# Mutating a nanobody against a JAB domain-containing protein

The target is a JAB domain-containing protein from Anaerolinea: MRFPEDMVEQILNHMQGNLQEERCGLIGGVNGEAHLFLPITNILHSPTRFRMDASEQWQAFQTFEAQGLELMAIVHSHPNGPSVPSPTDLAEFAYPGVLYLIAAPTAEGWQLRGFWLDEGQIREEGLEISRNASS

The starting binder is a nanobody, numbered sequentially along its chain: QVQLVESGGGLVQAGGSLRLSCAASGIYGTTNSYGWYRQAPGKERELVAGINAWHDDKYYADSVKGRFTISRDNAKNTVYLQMNSLKPEDTAVYYCAAFLFSFIFAGYWGQGTQVTVSS

The two are predicted to dock like this:
């Protein structure tokens, strides 16, 4: 799963925009390559749970469809850690085949980690971060 | 092949009620999100109500909160919009939409059903 470096920076900046709540967003892509990040409002405004604004989700679905993108990943923050999916994340995840990204603080700063959630199992996906080079 | 067919539109007096149905074929499971959009003449299409696959959450536009109710029957692959206390400004063509979140993401739209609310 491949992510542009500038998109990762955009995601992490959004996730740090309010440390008193989980923040979230959707990522559109094709062939395992991320093309578009759309931040989504967390209507719960909670540091431990998130619920995406439904109108923004629907607008994101239409945007991805119009650009020929698939829903590739769902991303949210754990502003108080840990950097892995919670039991609630496992219990409530309903989108098979979609990558689950967690943005969280570590000793080395905020980092983005990806996971596949399948039948109560967690498997980490190594994220490939590409530089925005001319070629 | 996925198809969405709306029904239940018509002419109704202000203050009345209508129930729209969206029959979906070729769709299986509960991982899909469904929405009702409307478009009045000369206006942009707007999302009126949605029921998301994520947490089965429901959305309503402010203009319809408390009057409209979205629901779905997974056994029948049907989504409903109960419209109560109808107003002339609710007059529009109503469209059903579905977004499938299986191995292949896809968006589908119905043909629309006319709702006309007379004063």
């Amino acid at each position: 799963m491949r992510f542009p470096e500038d998109m990762v920076e955009q995601i992490l900046n959004h996730m740090q925009g309010n440390l008193q709540e989980e923040r979230c967003g959707l990522i559109g892509g094709v062939n395992g390559e991320a093309h578009l990040f759309l931040p989504i409002t967390n209507i719960l405004h909670s540091p431990t749970r998130f619920r995406m604004d439904a109108s923004e989700q629907w607008q994101a679905f239409q945007t991805f469809e119009a650009q020929g993108l698939e829903l590739m990943a769902i991303v949210h923050s754990h502003p108080n850690g840990p950097s892995v999916p919670s039991p609630t994340d496992l219990a409530e995840f309903a989108y098979p085949g979609v990558l689950y990204l967690i943005a969280a603080p570590t000793a080395e700063g905020w980092q983005l980690r990806g996971f596949w959630l399948d039948e109560g199992q967690i498997r980490e996906e190594g994220l490939e971060i590409s530089r925005n080079a001319s070629s | 092949q996925v198809q969405l067919v709306e029904s239940g539109g018509g002419l109704v007096q202000a203050g009345g009620s209508l129930r729209l149905s969206c029959a979906a074929s070729g769709i299986y499971g509960t991982t899909n999100s469904y929405g009702w959009y409307r478009q009045a003449p000369g206006k942009e299409r707007e999302l009126v109500a949605g029921i998301n696959a994520w947490h089965d959450d429901k959305y309503y536009a402010d203009s319809v909160k408390g009057r409209f109710t979205i629901s779905r029957d997974n056994a029948k692959n049907t989504v409903y919009l109960q419209m109560n206390s109808l107003k002339p400004e609710d007059t529009a063509v109503y469209y059903c939409a579905a977004f499938l979140f299986s191995f292949i993401f896809a968006g589908y739209w119905g043909q629309g059903t006319q709702v006309t609310v007379s004063s």

All structures and outcomes here come from computed predictions, not from measurements.

## 1. Asp57 to Tyr

Q: The starting binder has no reliably placed interface, so the contacts of its CDR2 residue Asp57 are unknown. Would Asp57 to Tyr leave it binding any differently?

A: Yes, it is predicted to bind more weakly. The mutant cannot be placed reliably either, so contacts offer no explanation. Asp57 stays.

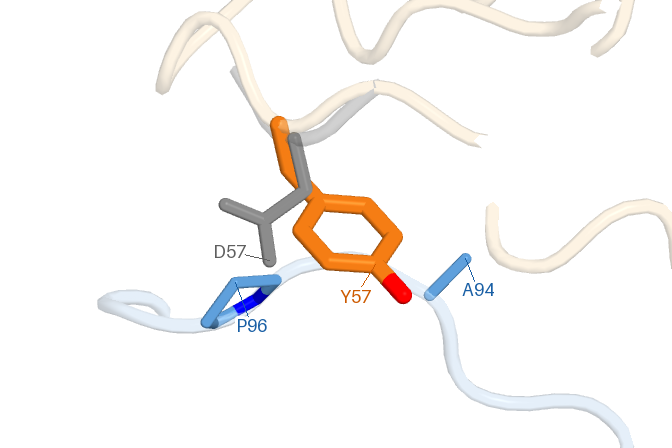
Asp57 to Tyr near target Ala94 and Pro96, with the old binder laid onto the new pose, the old side chain gray, the new one orange and target residues blue. In every panel, a dashed line is a polar contact in that particular model; the discussion ignores those that don't recur across predictions.

## 2. Tyr59 to Arg

Q: Binder Tyr59, also in CDR2, has no known partners either. Is Tyr59 to Arg worth making?

A: Probably not; binding is predicted to fall. A positive charge replaces an aromatic ring, but with the pose still uncertain, the cause is unclear. The starting design stays.

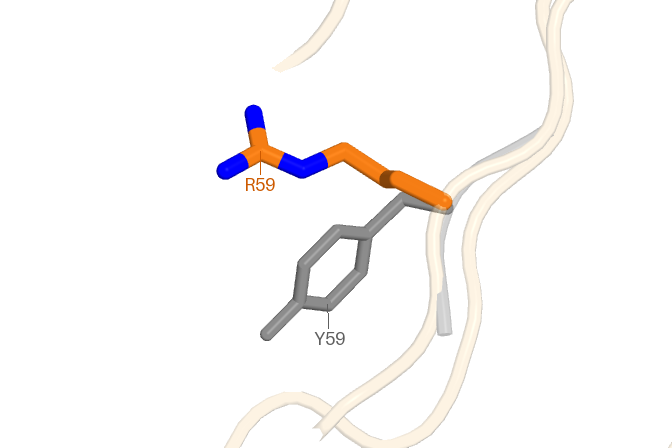
Tyr59 to Arg, with the old binder laid onto the new pose and no target residue close enough to draw.

## 3. Phe99 to Ile, Phe101 to Leu and Phe105 to Val

Q: These mutations replace three rings in the binder's CDR3, their contacts unknown, with aliphatic side chains. Is it true that they would impair recognition?

A: True, recognition is predicted to suffer. No dependable pose emerges, and the loss cannot be assigned to any one mutation. None is kept.

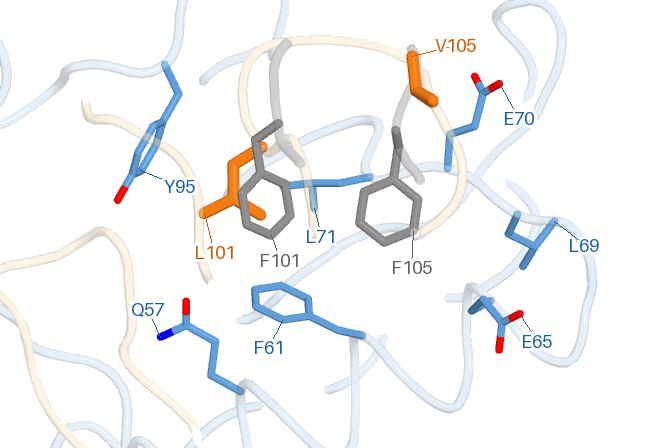
Phe101 to Leu and Phe105 to Val, with target residues including Phe61, Glu65, Leu71 and Tyr95.

## 4. Ile104 to Arg

Q: Binder Ile104 is a hydrophobic CDR3 residue with no established contacts. Does Ile104 to Arg improve or worsen binding?

A: It improves predicted binding, and the binder now takes a credible pose. Arg104 forms a salt bridge with target Glu70, a pairing that isoleucine cannot offer and that may help position the loop. This mutant becomes the best design so far.

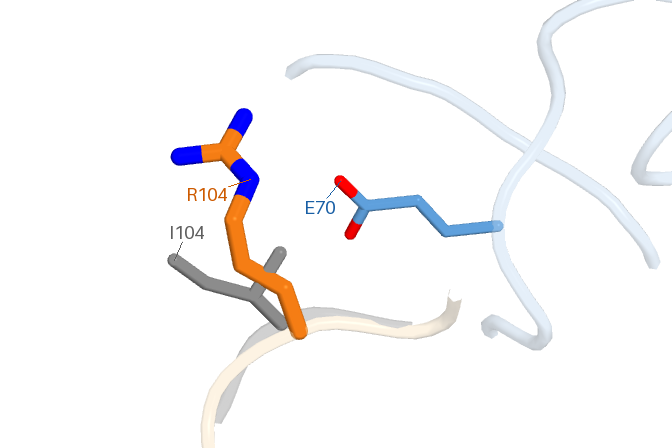
Ile104 to Arg beside target Glu70.

## 5. Trp54 to Phe

Q: In CDR2, binder Trp54 lies against target Phe50, Met52, Ala94 and Tyr95 and hydrogen-bonds to the backbone of Glu92. Would swapping in Phe be an upgrade?

A: No, a predicted downgrade from the best design so far, and the pose becomes uncertain again. Phenylalanine has a smaller ring and no NH to donate a hydrogen bond, so it probably cannot do tryptophan's double job. Trp54 stays.

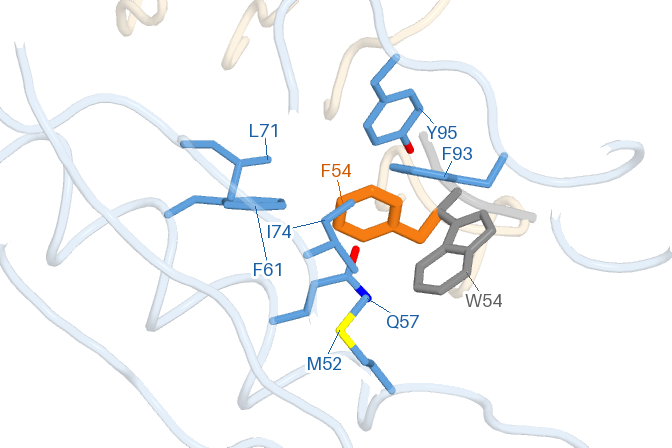
Trp54 to Phe, with target residues including Met52, Phe61, Ile74 and Tyr95.

## 6. Tyr59 to Phe

Q: Binder Tyr59 now rests against Ala54 and Ser55 in a target helix. Is the Tyr59 to Phe mutant likely to gain or lose affinity?

A: It is predicted to gain a great deal. Phe59 keeps both contacts and also reaches target Trp58. Only a hydroxyl is removed, which suggests that a wholly nonpolar ring settles better against this helix. The mutation is carried forward with Arg104.

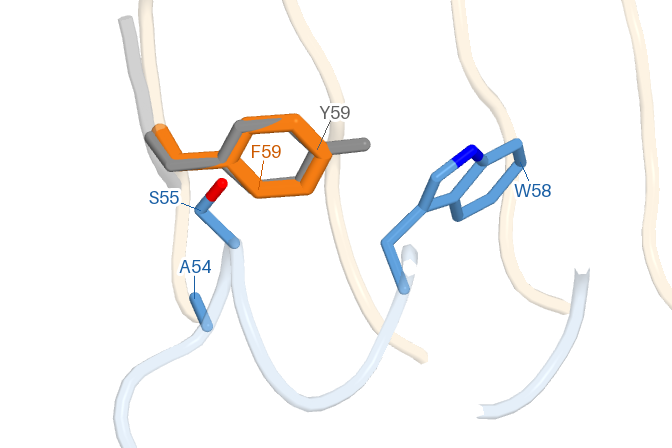
Tyr59 to Phe beside target Ala54, Ser55 and Trp58.

## 7. Asp57 to Tyr

Q: In the best design so far, binder Asp57 forms a salt bridge with target Arg51. Would Asp57 to Tyr change binding in this setting?

A: Yes, binding is predicted to be far weaker, and the model can no longer place the binder with confidence. A neutral tyrosine cannot preserve the charge pair, a likely reason for the loss. Asp57 is retained.

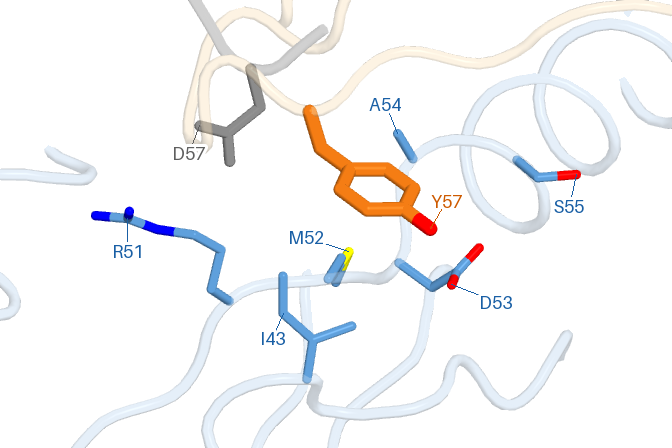
Asp57 to Tyr, with target residues including Arg51, Met52, Asp53 and Ala54.

## 8. Tyr34 to Asn

Q: Binder Tyr34, in CDR1, only grazes target Trp58. Is Tyr34 to Asn worth it?

A: Not for binding; essentially no change is expected. Asn34 also just brushes Trp58, while binder Asn52 picks up contact with target Gln57. The ring at position 34 seems to add little to the interface. The mutation is not kept.

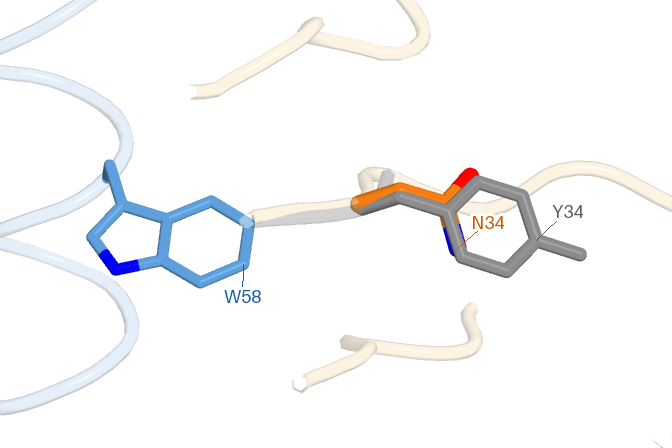
Tyr34 to Asn near target Trp58.

## 9. Ser33 to Met

Q: Binder Ser33, also in CDR1, sits against target Trp58. True or false: Ser33 to Met would impair recognition?

A: True, and the predicted damage is large. The mutant has no trustworthy pose from which to read contacts. Possibly the space beside Trp58 suits a small side chain and methionine crowds it. Ser33 stays.

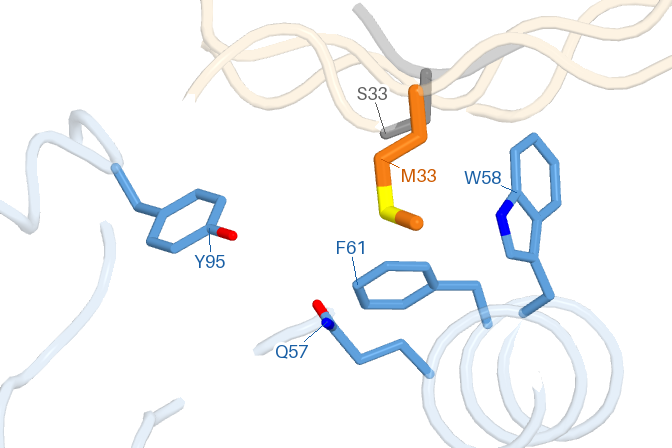
Ser33 to Met, with target Gln57, Trp58, Phe61 and Tyr95.

## 10. Phe99 to Ser

Q: In CDR3, binder Phe99 lies along the target helix, touching Trp58, Phe61, Gln62 and Glu65. Does Phe99 to Ser improve or worsen binding?

A: It greatly worsens predicted binding. Ser99 hydrogen-bonds to Gln62 and Glu65, but the packing is gone, and binder Tyr37 loses its hydrogen bond to Gln62. The new polar contacts apparently cannot make up for uncovering the target's aromatic rings. The mutant is dropped.

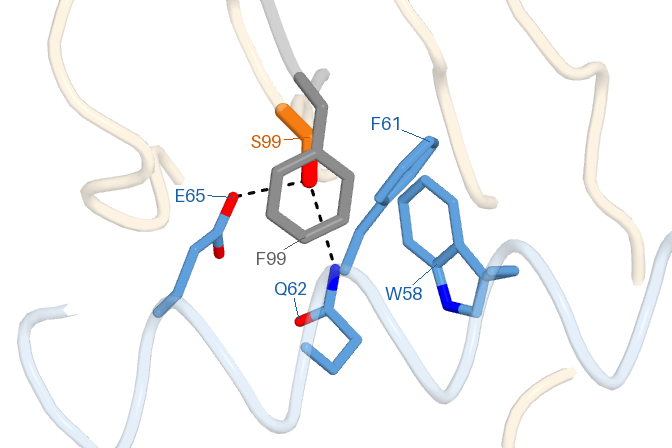
Phe99 to Ser, with target Trp58, Phe61, Gln62 and Glu65.

## 11. Phe99 to Ile, Phe105 to Val and Gly107 to Leu

Q: In the binder's CDR3, Phe99 covers that same helix, Phe105 touches target Phe61, Phe64, Glu65, Glu70 and Leu71, and Gly107 scarcely reaches Glu65. Would making all three mutations be an upgrade?

A: Yes, a predicted upgrade, and all three are carried forward. Ile99 keeps contact with target Trp58 and Phe61. Val105 retains its predecessor's partners and adds a backbone-to-backbone hydrogen bond with target Leu69, while Leu107 leans on Glu65. Binder Arg104 now lies against target Gly68 and Leu69 and hydrogen-bonds to the Gly68 backbone.

The loop may fit more closely, though no single mutation can take the credit. Ile99 and Val105 also appear in mutant 3, so their value may depend on the surrounding sequence.

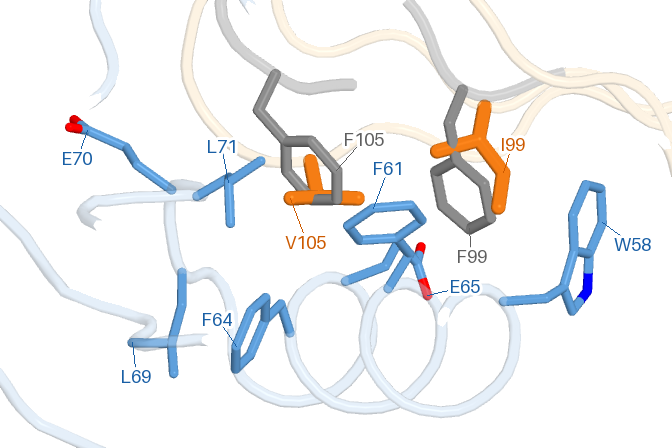
Phe105 to Val and Phe99 to Ile, with target residues including Trp58, Phe61, Glu65 and Leu69.

## 12. Phe101 to Gln

Q: Binder Phe101, in CDR3, contacts target Phe61, Leu71 and Tyr95. Is Phe101 to Gln likely to gain or lose affinity?

A: Likely neither; predicted affinity holds. Gln101 still meets Phe61 and Tyr95 but not Leu71. Binder Ala53 loses touch with target Tyr95, as does Arg104 with target Gly68. These contacts may be dispensable, since their loss has no evident cost. Phe101 stays.

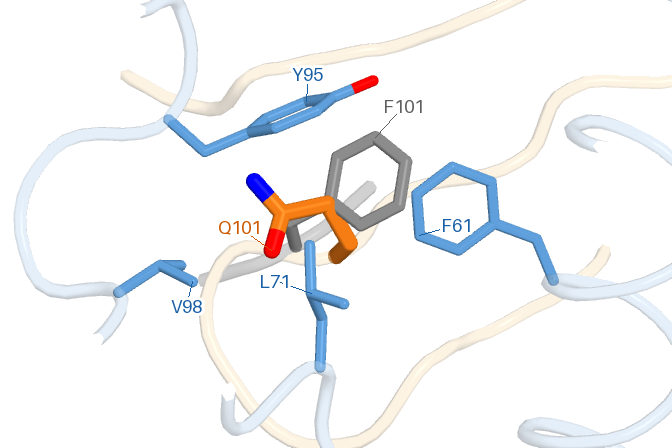
Phe101 to Gln, with target Phe61, Leu71, Tyr95 and Val98.

## 13. Ser33 to Arg, Phe101 to Leu and Arg104 to Phe

Q: Binder Ser33 touches target Trp58, Phe101 meets target Phe61, Leu71 and Tyr95, and Arg104 engages target Gly68 and Leu69. Is it true that these mutations together would impair recognition?

A: True, recognition is predicted to be far poorer, and the binder's placement becomes unreliable. Crowding at position 33 would fit the methionine result, and losing Arg104 may also matter, but the effects cannot be separated. None is kept.

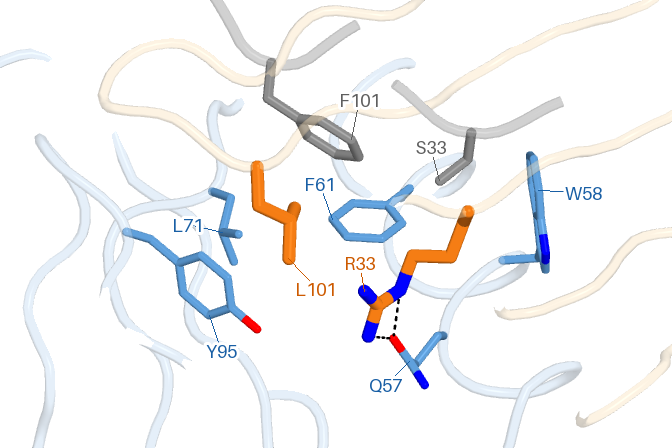
Ser33 to Arg and Phe101 to Leu, with target Gln57, Trp58, Phe61, Leu71 and Tyr95.

## 14. Leu107 to Met

Q: Binder Leu107, in CDR3, rests on target Glu65. Does Leu107 to Met improve or worsen binding?

A: Neither; the prediction looks neutral. Met107 reaches target Trp58 and Gln62 as well as Glu65. Perhaps the cost of ordering a more flexible side chain offsets the added contact. Leu107 stays.

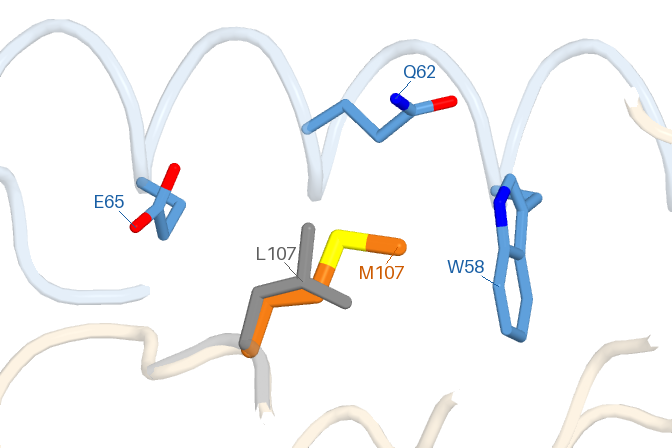
Leu107 to Met, with target Trp58, Gln62 and Glu65.

## 15. Asp57 to Thr

Q: Binder Asp57, in CDR2, still pairs its charge with target Arg51. Suppose threonine, of similar size, takes its place. Is that an upgrade?

A: No, a large predicted downgrade. Thr57 touches Arg51 without a salt bridge. Binder Trp54 gains contact with target Gln57 but loses Phe50 and Ala94, and binder Thr31 parts from target Pro96. Since both a small and a large neutral replacement fare badly, the negative charge probably matters, perhaps by steadying CDR2. Asp57 stays.

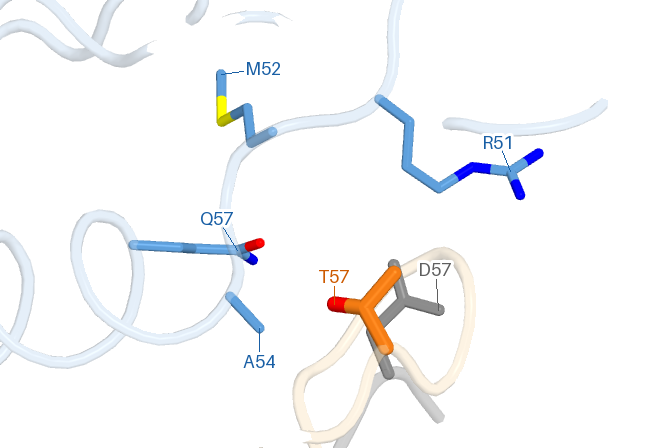
Asp57 to Thr, with target Arg51, Met52, Ala54 and Gln57.

## 16. Ser33 to Tyr

Q: Binder Ser33, in CDR1, contacts target Trp58. Is Ser33 to Tyr likely to gain or lose affinity?

A: It is predicted to lose affinity. Tyr33 hydrogen-bonds to target Gln57 and Tyr95 and presses against Gln57, Trp58 and Phe61. However, binder Thr31 and Ala53 lose contact with target Pro96 and Tyr95, respectively, and binder Asn52 loses its hydrogen bond to the backbone of target Ala54. The bulky ring seems to make its contacts at its neighbors' expense. Ser33 stays.

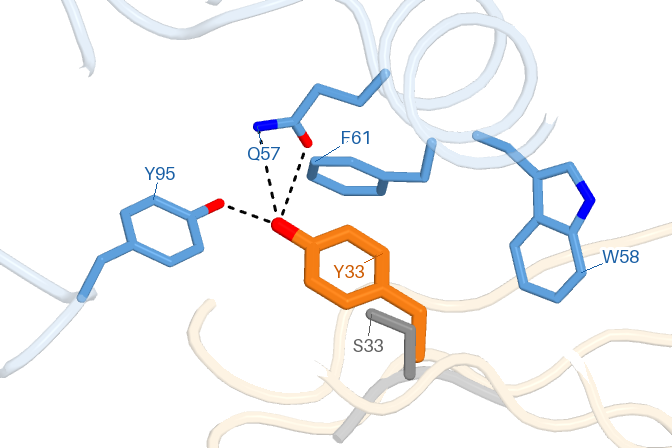
Ser33 to Tyr, with target Gln57, Trp58, Phe61 and Tyr95.

## What this target wants from a binder

The best design overall is mutant 11: QVQLVESGGGLVQAGGSLRLSCAASGIYGTTNSYGWYRQAPGKERELVAGINAWHDDKFYADSVKGRFTISRDNAKNTVYLQMNSLKPEDTAVYYCAAILFSFRVALYWGQGTQVTVSS

It carries Tyr59 to Phe, Phe99 to Ile, Ile104 to Arg, Phe105 to Val and Gly107 to Leu. Its interface is confidently modelled, and its predicted binding is far better than at the start.

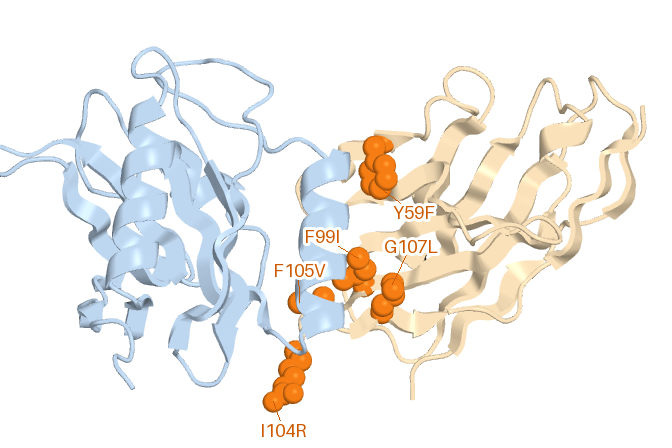
The whole final complex, with the target pale blue, the binder pale orange and side chains that differ from the start as orange spheres.

In the binder's CDR2, the predictions favor tryptophan at 54, spanning target Phe50, Met52, Ile74, Ala94 and Tyr95 and bonding to the Glu92 backbone. They also favor aspartate at 57, opposite target Arg51, and phenylalanine at 59, against target Ala54, Ser55 and Trp58. Binder framework residues Tyr37 and Leu47 also touch Trp58, though neither is tested.

In CDR3, they favor hydrophobic side chains at 99, 105 and 107 along the target helix from Trp58 to Glu65, with Ile, Val and Leu supported as a set. Arginine is preferred at 104, beside target Gly68 and Leu69. There is some latitude, since Gln101, Met107 and, in CDR1, Asn34 are each tolerated.

The predictions argue against enlarging binder Ser33, shrinking Trp54 to Phe, neutralizing Asp57, putting arginine at 59 or placing a small polar residue at 99. Added contacts alone do not assure a predicted gain, especially when they displace existing ones.